# Designing a minibinder against catechol 2,3-dioxygenase

A protein surface that mixes charged side chains with hydrophobic ones poses a chemical problem: a binder must cover the greasy parts without stranding a charge away from water or an opposite charge. Here that surface belongs to catechol 2,3-dioxygenase from Alphaproteobacteria, and the binder is a helical protein of 67 residues.

Target sequence: MNQHSSTSPLFRGIEHIGLSVPDLEAATQFFCDVLGCRLVHSRGPTAAADPTRSKEALKFLRDNLGVHEGTTVTGIAMLRSGHGANIELFEFKSSARREEMPNNADIGGHHLAFYSEDIGRAVEHLSASGARILGEVKTVTTGPEEGMSWVYFVAPWGLHMELVSYPQGKGYEKSDPPVRLWTPTRPAD

Starting binder: SQMDKYYERAREAIASAPSLEDALEALDEIVDEMVEILEKGGSDFSLVDFFEFLDFYNELAELVENQ

Modelled complex:
């Protein structure tokens, strides 16, 4: 009976990934219409002619969201990303904001990987939908990632992303290791 | 959320203040109260609710600037 006696972990995993986007409506449409995410709730975007004048509100945002001085939030969207962690989109207004997305090699240049059972169809769909595919699909033939197909792509506003597929599993699984990577191949709920 | 009380206070201040500047100052006090609630970790309202109130506040602030 007490076979699940290990202590509950303090952290239960990534609940969401937050992304700052230049255009909330366009980014929401891309994640939902192209990548199959589902909008749960949203606010804005508002027409941000001026930032808030409240000094306490501006200070709260700076101190609690870690944003540049004088930054305001003009829009938010919360998305369900299939079987994966949720995606939270923010649109900010800030005179100090960098407008260009980081290169994938930059510190802070992260990418999001989406799983597809059929990476060939996924690539065709993305290409037809305005994403830029980086090179050809590659399949790993040896080592711990053996069996994984992958290709990077770039969203219309420059966010680096990746497709991965491993319907037959990956090489590292063959040794039946004590720790396995999570996969989005089953519903979370 | 319990946002009705904040909007009701704001509408009353706008309706009764002798100037838009006085109404804005009253709304500043409401925003300050909401910030204190958020900083203490207890809240009758969400962060999204707070942002919506800030949008309302900012509309009044623009009217004050443009009069």
């Amino acid at each position: 009976m007490n076979q699940h006696s290990s202590t509950s972990p303090l952290f239960r995993g990534i609940e969401h990934i937050g992304l700052s986007v230049p255009d909330l409506e366009a980014a929401t449409q891309f994640f939902c219409d192209v990548l199959g995410c589902r909008l749960v709730h949203s606010r804005g975007p508002t027409a941000a002619a001026d930032p808030t004048r409240s000094k306490e509100a501006l200070k709260f945002l700076r101190d609690n969201l870690g944003v540049h001085e004088g930054t305001t939030v003009t829009g938010i969207a919360m998305l369900r990303s299939g079987h994966g962690a949720n995606i939270e989109l923010f649109e900010f207004k800030s005179s100090a904001r960098r407008e260009e997305m980081p290169n994938n090699a930059d510190i802070g240049g992260h990418h999001l990987a989406f799983y597809s059972e059929d990476i060939g169809r996924a690539v065709e769909h993305l290409s037809a939908s305005g994403a830029r595919i980086l090179g050809e699909v590659k399949t790993v033939t040896t080592g711990p990632e053996e069996g994984m197909s992958w290709v990077y792509f770039v969203a219309p506003w420059g966010l680096h992303m990746e497709l991965v597929s491993y319907p037959q599993g990956k090489g590292y699984e063959k040794s039946d290791p004590p720790v396995r990577l999570w996969t989005p191949t089953r519903p979370a709920d | 959320s319990q946002m009705d009380k904040y909007y009701e206070r704001a509408r009353e201040a706008i309706a009764s203040a002798p100037s838009l500047e006085d109404a804005l100052e009253a709304l500043d006090e409401i925003v300050d109260e909401m910030v204190e609630i958020l900083e203490k970790g207890g809240s009758d309202f969400s962060l999204v609710d707070f942002f919506e109130f800030l949008d309302f506040y900012n509309e009044l602030a623009e009217l004050v600037e443009n009069q």

All structures and outcomes here are computed predictions, with no laboratory measurement behind them. Each variant is made from, and compared with, the template, meaning the best design so far. Residues belong to the binder unless marked as the target's.

## 1. Asp28 to Tyr, Asp55 to Ser, Asn58 to Gln

These positions lie in helices 2 and 3. The starting design has no reliable placement on the target, so their contacts are unknown. The variant's complex is predicted to be less tight than the template's. It also lacks a reliable placement, leaving no contacts to explain the loss.

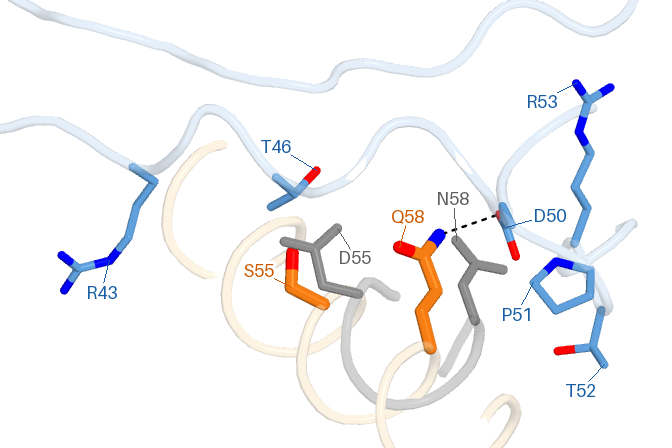
Asn58 to Gln and Asp55 to Ser near target Asp50, Pro51 and Arg53, with old side chains gray, new ones orange and target residues blue. In every panel, a dashed line is a polar contact in that particular model; some don't hold up in repeat predictions, and the text doesn't count them.

## 2. Asp28 to Arg, Val31 to Asn, Glu62 to Phe

Two helix 2 residues and one in helix 3 change, none with known contacts. By prediction, this variant probably binds less strongly. Its docking remains uncertain, so the cause is unclear.

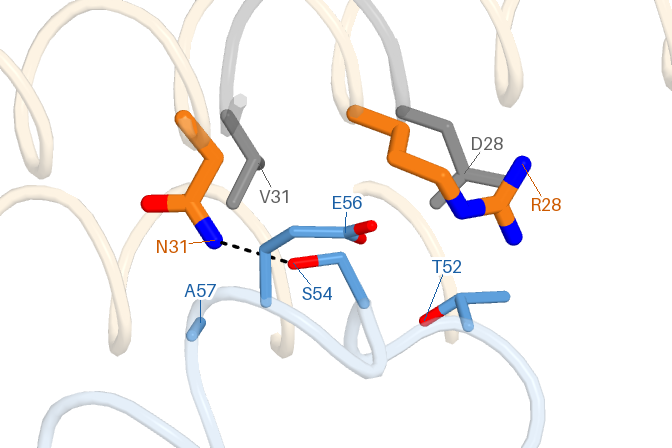
Val31 to Asn and Asp28 to Arg near target Ser54, Glu56 and Ala57.

## 3. Val48 to Ile

Val48, early in helix 3 and without an established partner, gains one carbon. The mutation is expected to leave binding about as it is. Ile48 rests against target Arg43, apparently too little to matter alone, and the template stays.

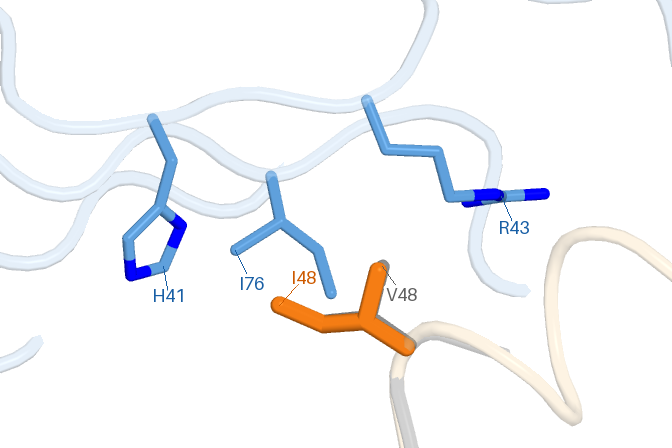
Val48 to Ile beside target His41, Arg43 and Ile76.

## 4. Ala10 to Gly, Val35 to Glu, Leu47 to Ser

Each helix gives up a nonpolar side chain whose contacts are unknown. The modelled complex is less tight than the template's. No dependable pose emerges, though glycine and the polar replacements may destabilize the helical bundle.

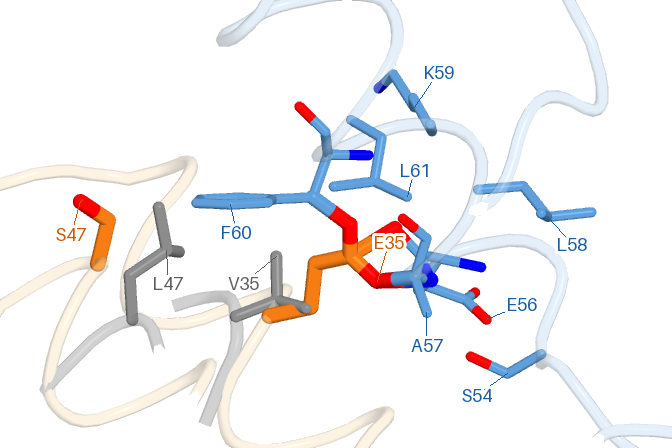
Val35 to Glu and Leu47 to Ser near target Ala57, Phe60 and Leu61.

## 5. Ser46 to Asp, Val48 to Ile, Glu65 to Asp

Ile48 returns with changes in the loop before helix 3 and at that helix's far end, again with no earlier contacts to compare. This variant is predicted to bind far more strongly and becomes the template.

Asp46 forms a salt bridge with target Arg43, and Asp65 with target Arg53. Ile48 lies across target Arg43, Thr46 and the strand from Val73 to Ile76. Since Ile48 alone changed little, one or both aspartates probably help fix the helix in place.

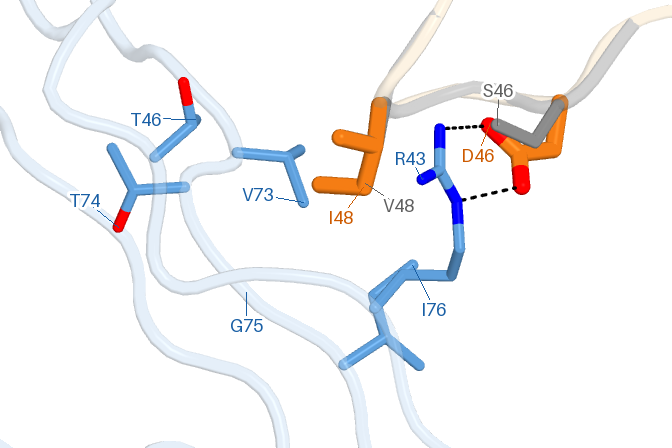
Val48 to Ile and Ser46 to Asp near target Arg43, Thr46 and Val73 to Ile76, with the old binder superposed on the new pose.

## 6. Glu39 to Arg, Ile48 to Leu, Asn58 to Asp

Glu39 in helix 2 touches target Phe60 and hydrogen bonds to target Asn64. Ile48 covers the strand, and Asn58 hydrogen bonds to the backbone of target Pro51 and Arg53. The mutations are expected to weaken binding.

Arg39 pairs with target Glu56 but nears the like charge of target Lys59. Leu48 keeps target Arg43 and Ile76 but leaves the rest of the strand, Asp58 trades the bond to target Pro51 for one to target Thr52, and Asp46 loses its salt bridge. Any of these could contribute.

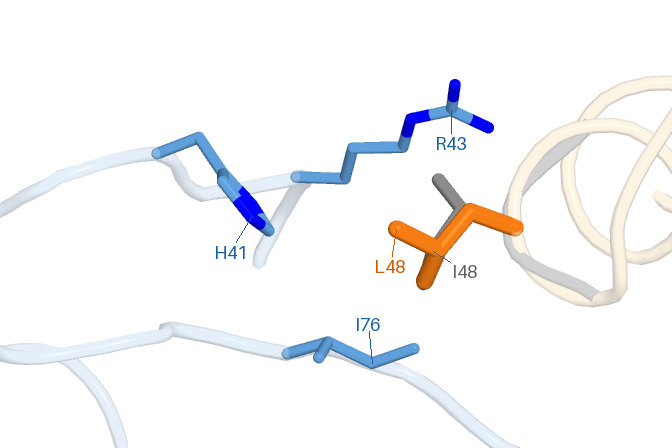
Ile48 to Leu near target His41, Arg43 and Ile76, with the old binder superposed on the new pose.

## 7. Asp32 to Ser

Asp32 in helix 2 lies against target Glu56, another acid. The variant is predicted to form a tighter complex and becomes the template. Ser32 only grazes the glutamate, so the likely benefit is relief of charge repulsion.

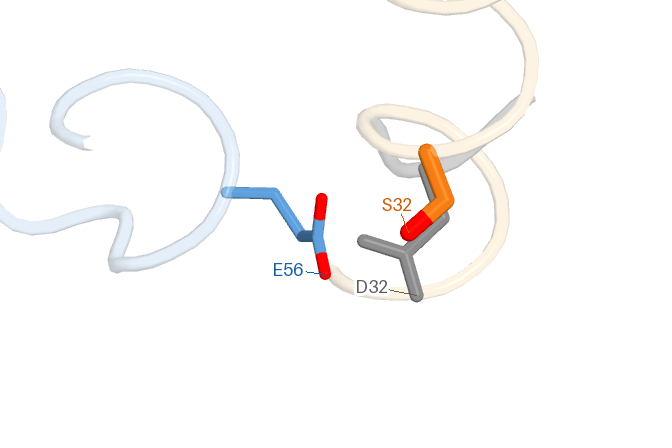
Asp32 to Ser beside target Glu56.

## 8. Lys5 to Glu, Val35 to Ile, Phe51 to Val

Lys5 has no lasting target contact, Val35 touches target Phe60, and Phe51 lies on target Leu61, Thr72 and Val73. The predictions suggest stronger binding, and all three mutations are kept.

Ile35 reaches target Glu56 as well as Phe60, while Val51 makes only light contact and Glu5 none. Leu47 gains target Val73, Phe50 gains target Phe60, and Ser32 hydrogen bonds to target Glu56, although Glu39 loses its hydrogen bond. A smaller residue at 51 may let its neighbors settle closer.

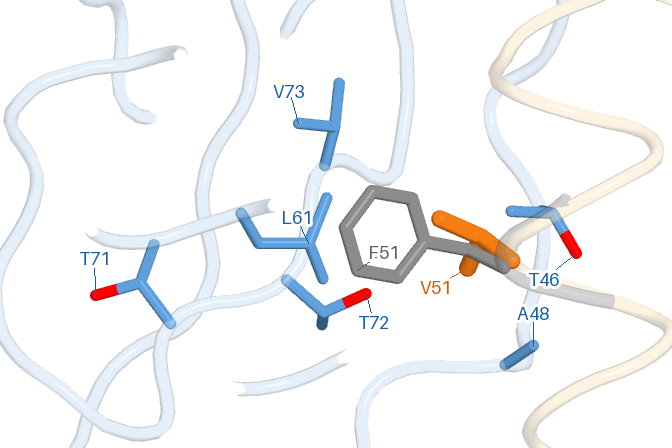
Phe51 to Val near target Thr46, Ala48, Leu61, Thr72 and Val73.

## 9. Asp28 to Asn, Val51 to Phe, Leu54 to Met

Asp28 brushes target Ser54 and Glu56, Val51 brushes the strand, and Leu54 sits on target Thr52 and Ala57. These mutations are expected to weaken binding greatly.

Asn28 loses contact, and Met54 keeps leucine's partners. Phe51 regains its old ones, while the new contacts of Leu47 and Phe50 disappear. That fits crowding by the ring, but does not isolate it as the cause.

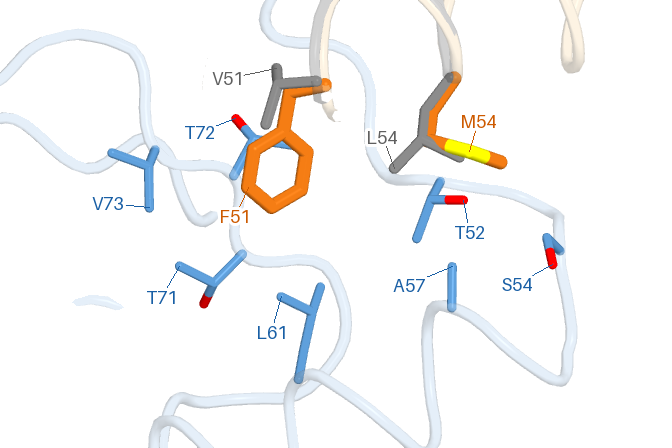
Val51 to Phe and Leu54 to Met near target Thr52, Ala57, Leu61 and Val73.

## 10. Glu62 to Asp

Glu62, late in helix 3, rests on target Arg53. The modelled complex is about as tight as the template's. Asp62 forms a salt bridge with that arginine, suggesting either acid can serve here. Glu62 stays.

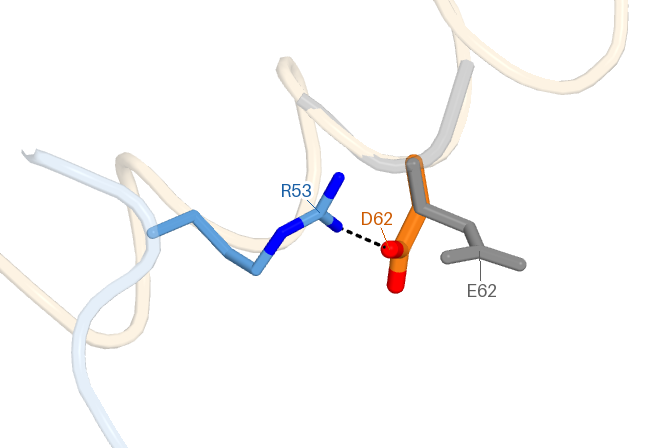
Glu62 to Asp beside target Arg53.

## 11. Leu27 to Phe, Ile37 to Ala, Leu63 to Ala

None of these helix 2 and 3 residues touches the target consistently. The variant is predicted to bind more strongly and becomes the template. The replacements also stay off the interface, but Phe50 now reaches target Leu61. The effect may be indirect, through how the binder's helices pack together.

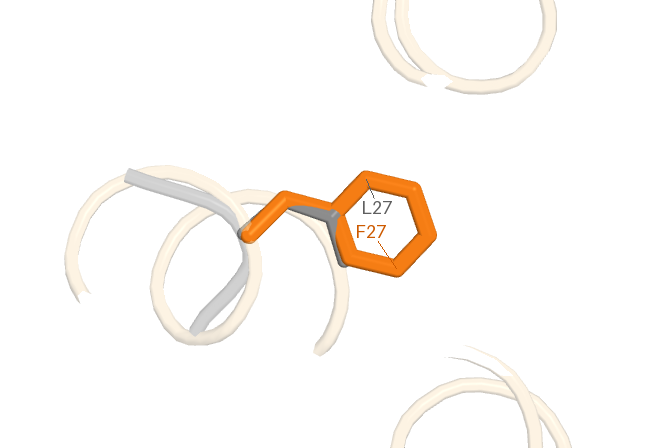
Leu27 to Phe, with no target residue close enough to draw.

## 12. Tyr57 to Asn

Tyr57 in helix 3 lies against target Arg53 and Ser54. The mutation is expected to weaken binding sharply. Asn57 holds neither partner, and Asp46, Ile48 and Phe50 each lose some packing. The broad ring probably supports the arginine and steadies the whole helix in a way a short amide cannot.

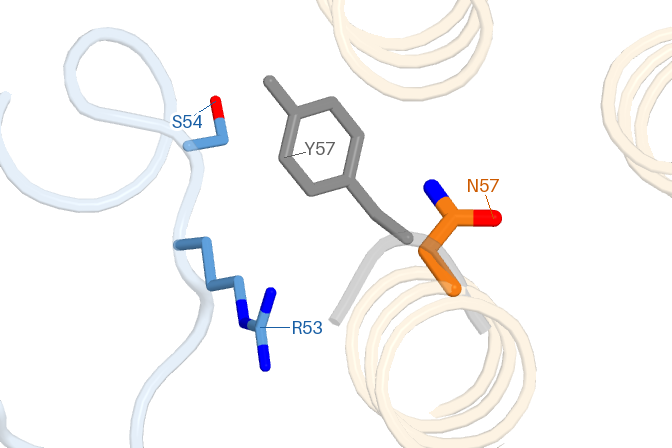
Tyr57 to Asn beside target Arg53 and Ser54.

## 13. Asp46 to Lys, Asp55 to Phe, Glu62 to Tyr

In this template, Asp46 and Glu62 form salt bridges with target Arg43 and Arg53, respectively. Asp55 touches target Ala48, near the like charge of target Asp50. The predicted complex is far less tight than the template's.

The binder shifts: Phe55 takes over the strand, Tyr62 moves to target Ala48, and Lys46 has no stable partner. Losing the acids that face the arginines plausibly unseats helix 3, though the new rings may also contribute.

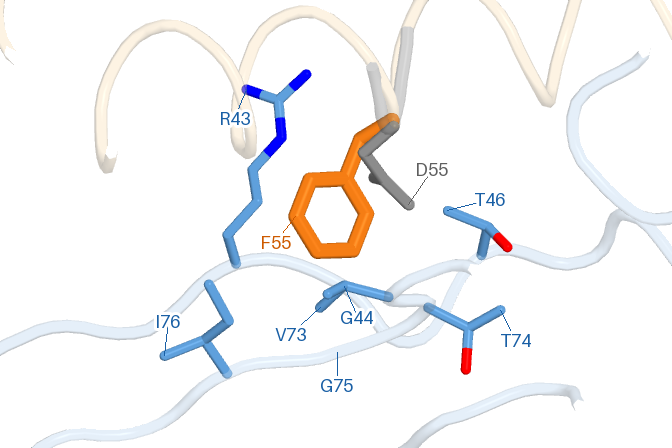
Asp55 to Phe near target Arg43 and Val73 to Ile76, with the old binder superposed on the new pose.

## 14. Glu39 to Asp

Glu39 rests on target Phe60. By prediction, the variant probably binds about as strongly. Asp39 only skims target Phe60 and Asn64, while Val51 settles on target Ala48. Side-chain length seems to matter little here, and Glu39 stays.

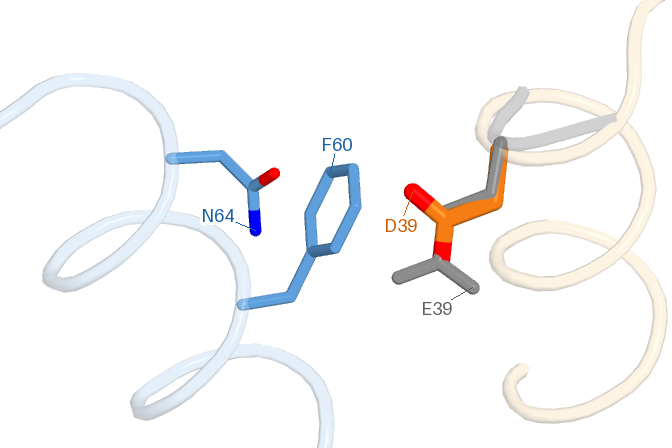
Glu39 to Asp beside target Phe60 and Asn64.

## 15. Asp46 to Ile, Leu47 to Glu, Asp49 to Glu

Asp46 and Asp49 both pair with target Arg43, while Leu47 lies on target Leu65 and Val73. The mutations are expected to weaken binding substantially.

Ile46 loses contact, Glu49 barely reaches the arginine, and Glu47 only grazes target Leu65. Broken salt bridges and a charge facing a hydrophobic patch are both likely costs.

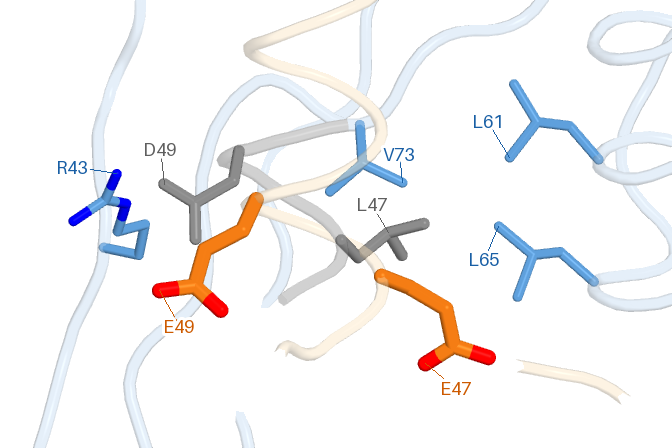
Leu47 to Glu and Asp49 to Glu near target Arg43, Leu65 and Val73.

## 16. Ile35 to Leu, Ile48 to Val, Leu54 to Glu

Ile35 contacts target Glu56 and Phe60, Ile48 covers the strand, and Leu54 touches target Thr52 and Ala57. The complex is predicted to be much less tight, and the binder no longer docks reliably. Shrinking residue 48 and charging residue 54 are plausible causes, but the three mutations cannot be separated.

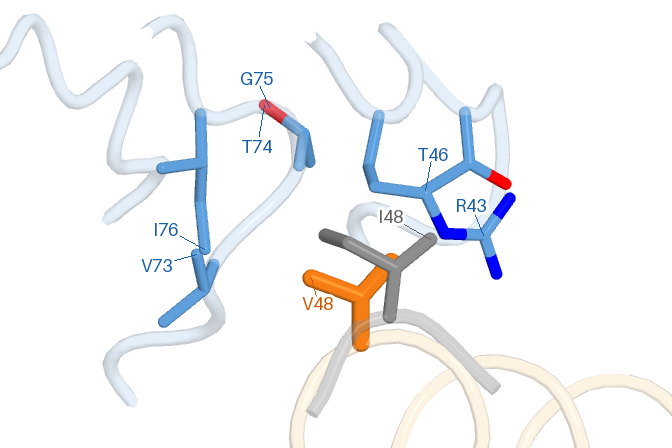
Ile48 to Val near target Arg43, Thr46 and Val73 to Ile76, with the variant superposed on the template's pose.

## 17. Leu54 to Ile

Leu54, on target Thr52 and Ala57, changes to its isomer. This variant is predicted to bind far less strongly. Ile54 keeps target Ala57 but exchanges target Thr52 for Ala49. Asp55 leaves target Ala48, and Asn58 loses its bond to target Pro51. Branching nearer the backbone probably disturbs the fit against this loop.

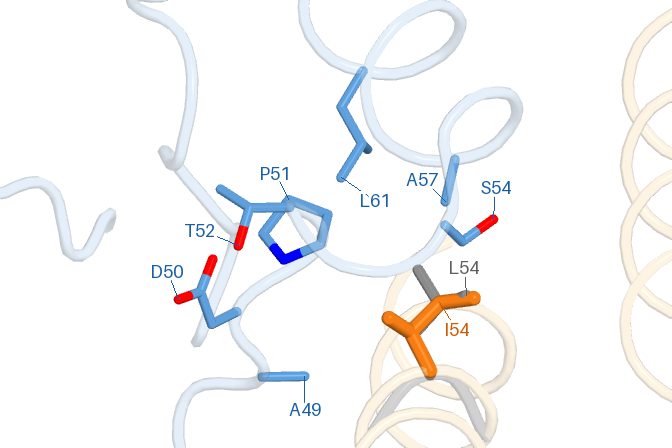
Leu54 to Ile near target Ala49, Pro51, Thr52 and Ala57.

## The resulting design

The best design is variant 11, which also carries the mutations of variants 5, 7 and 8. Its interface is modelled with confidence, and it is predicted to bind far better than the start.

Final binder: SQMDEYYERAREAIASAPSLEDALEAFDEIVSEMIEALEKGGSDFDLIDFVEFLDFYNELAEAVDNQ

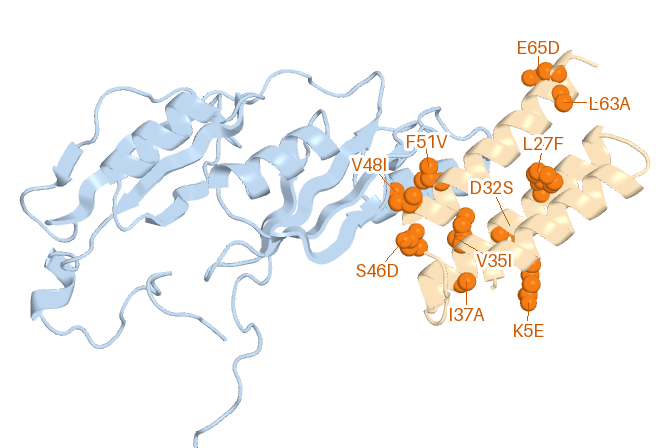
The final complex, with the target pale blue, the binder pale orange and side chains that differ from the start as orange spheres.

## What this target wants

The predictions favor a helix with acids at both ends: Asp46 and Asp49 facing target Arg43, and Asp65 and either acid at 62 facing target Arg53. Tyr57 adds an aromatic face against target Arg53, and Asn58 hydrogen bonds to the neighboring backbone.

Between these anchors, they favor closely fitted hydrophobic side chains: Leu47 and Ile48 on the strand around target Val73, Phe50 and Ile35 on the helix bearing target Phe60, and Leu54 on target Thr52 and Ala57.

Single mutations argue against an acid at 32 beside target Glu56, isoleucine at 54, and trading the ring at 57 for a small amide. Grouped mutations argue, less firmly, against a bulky ring at 51, charges at 47 or 54, and removing the acid at 46.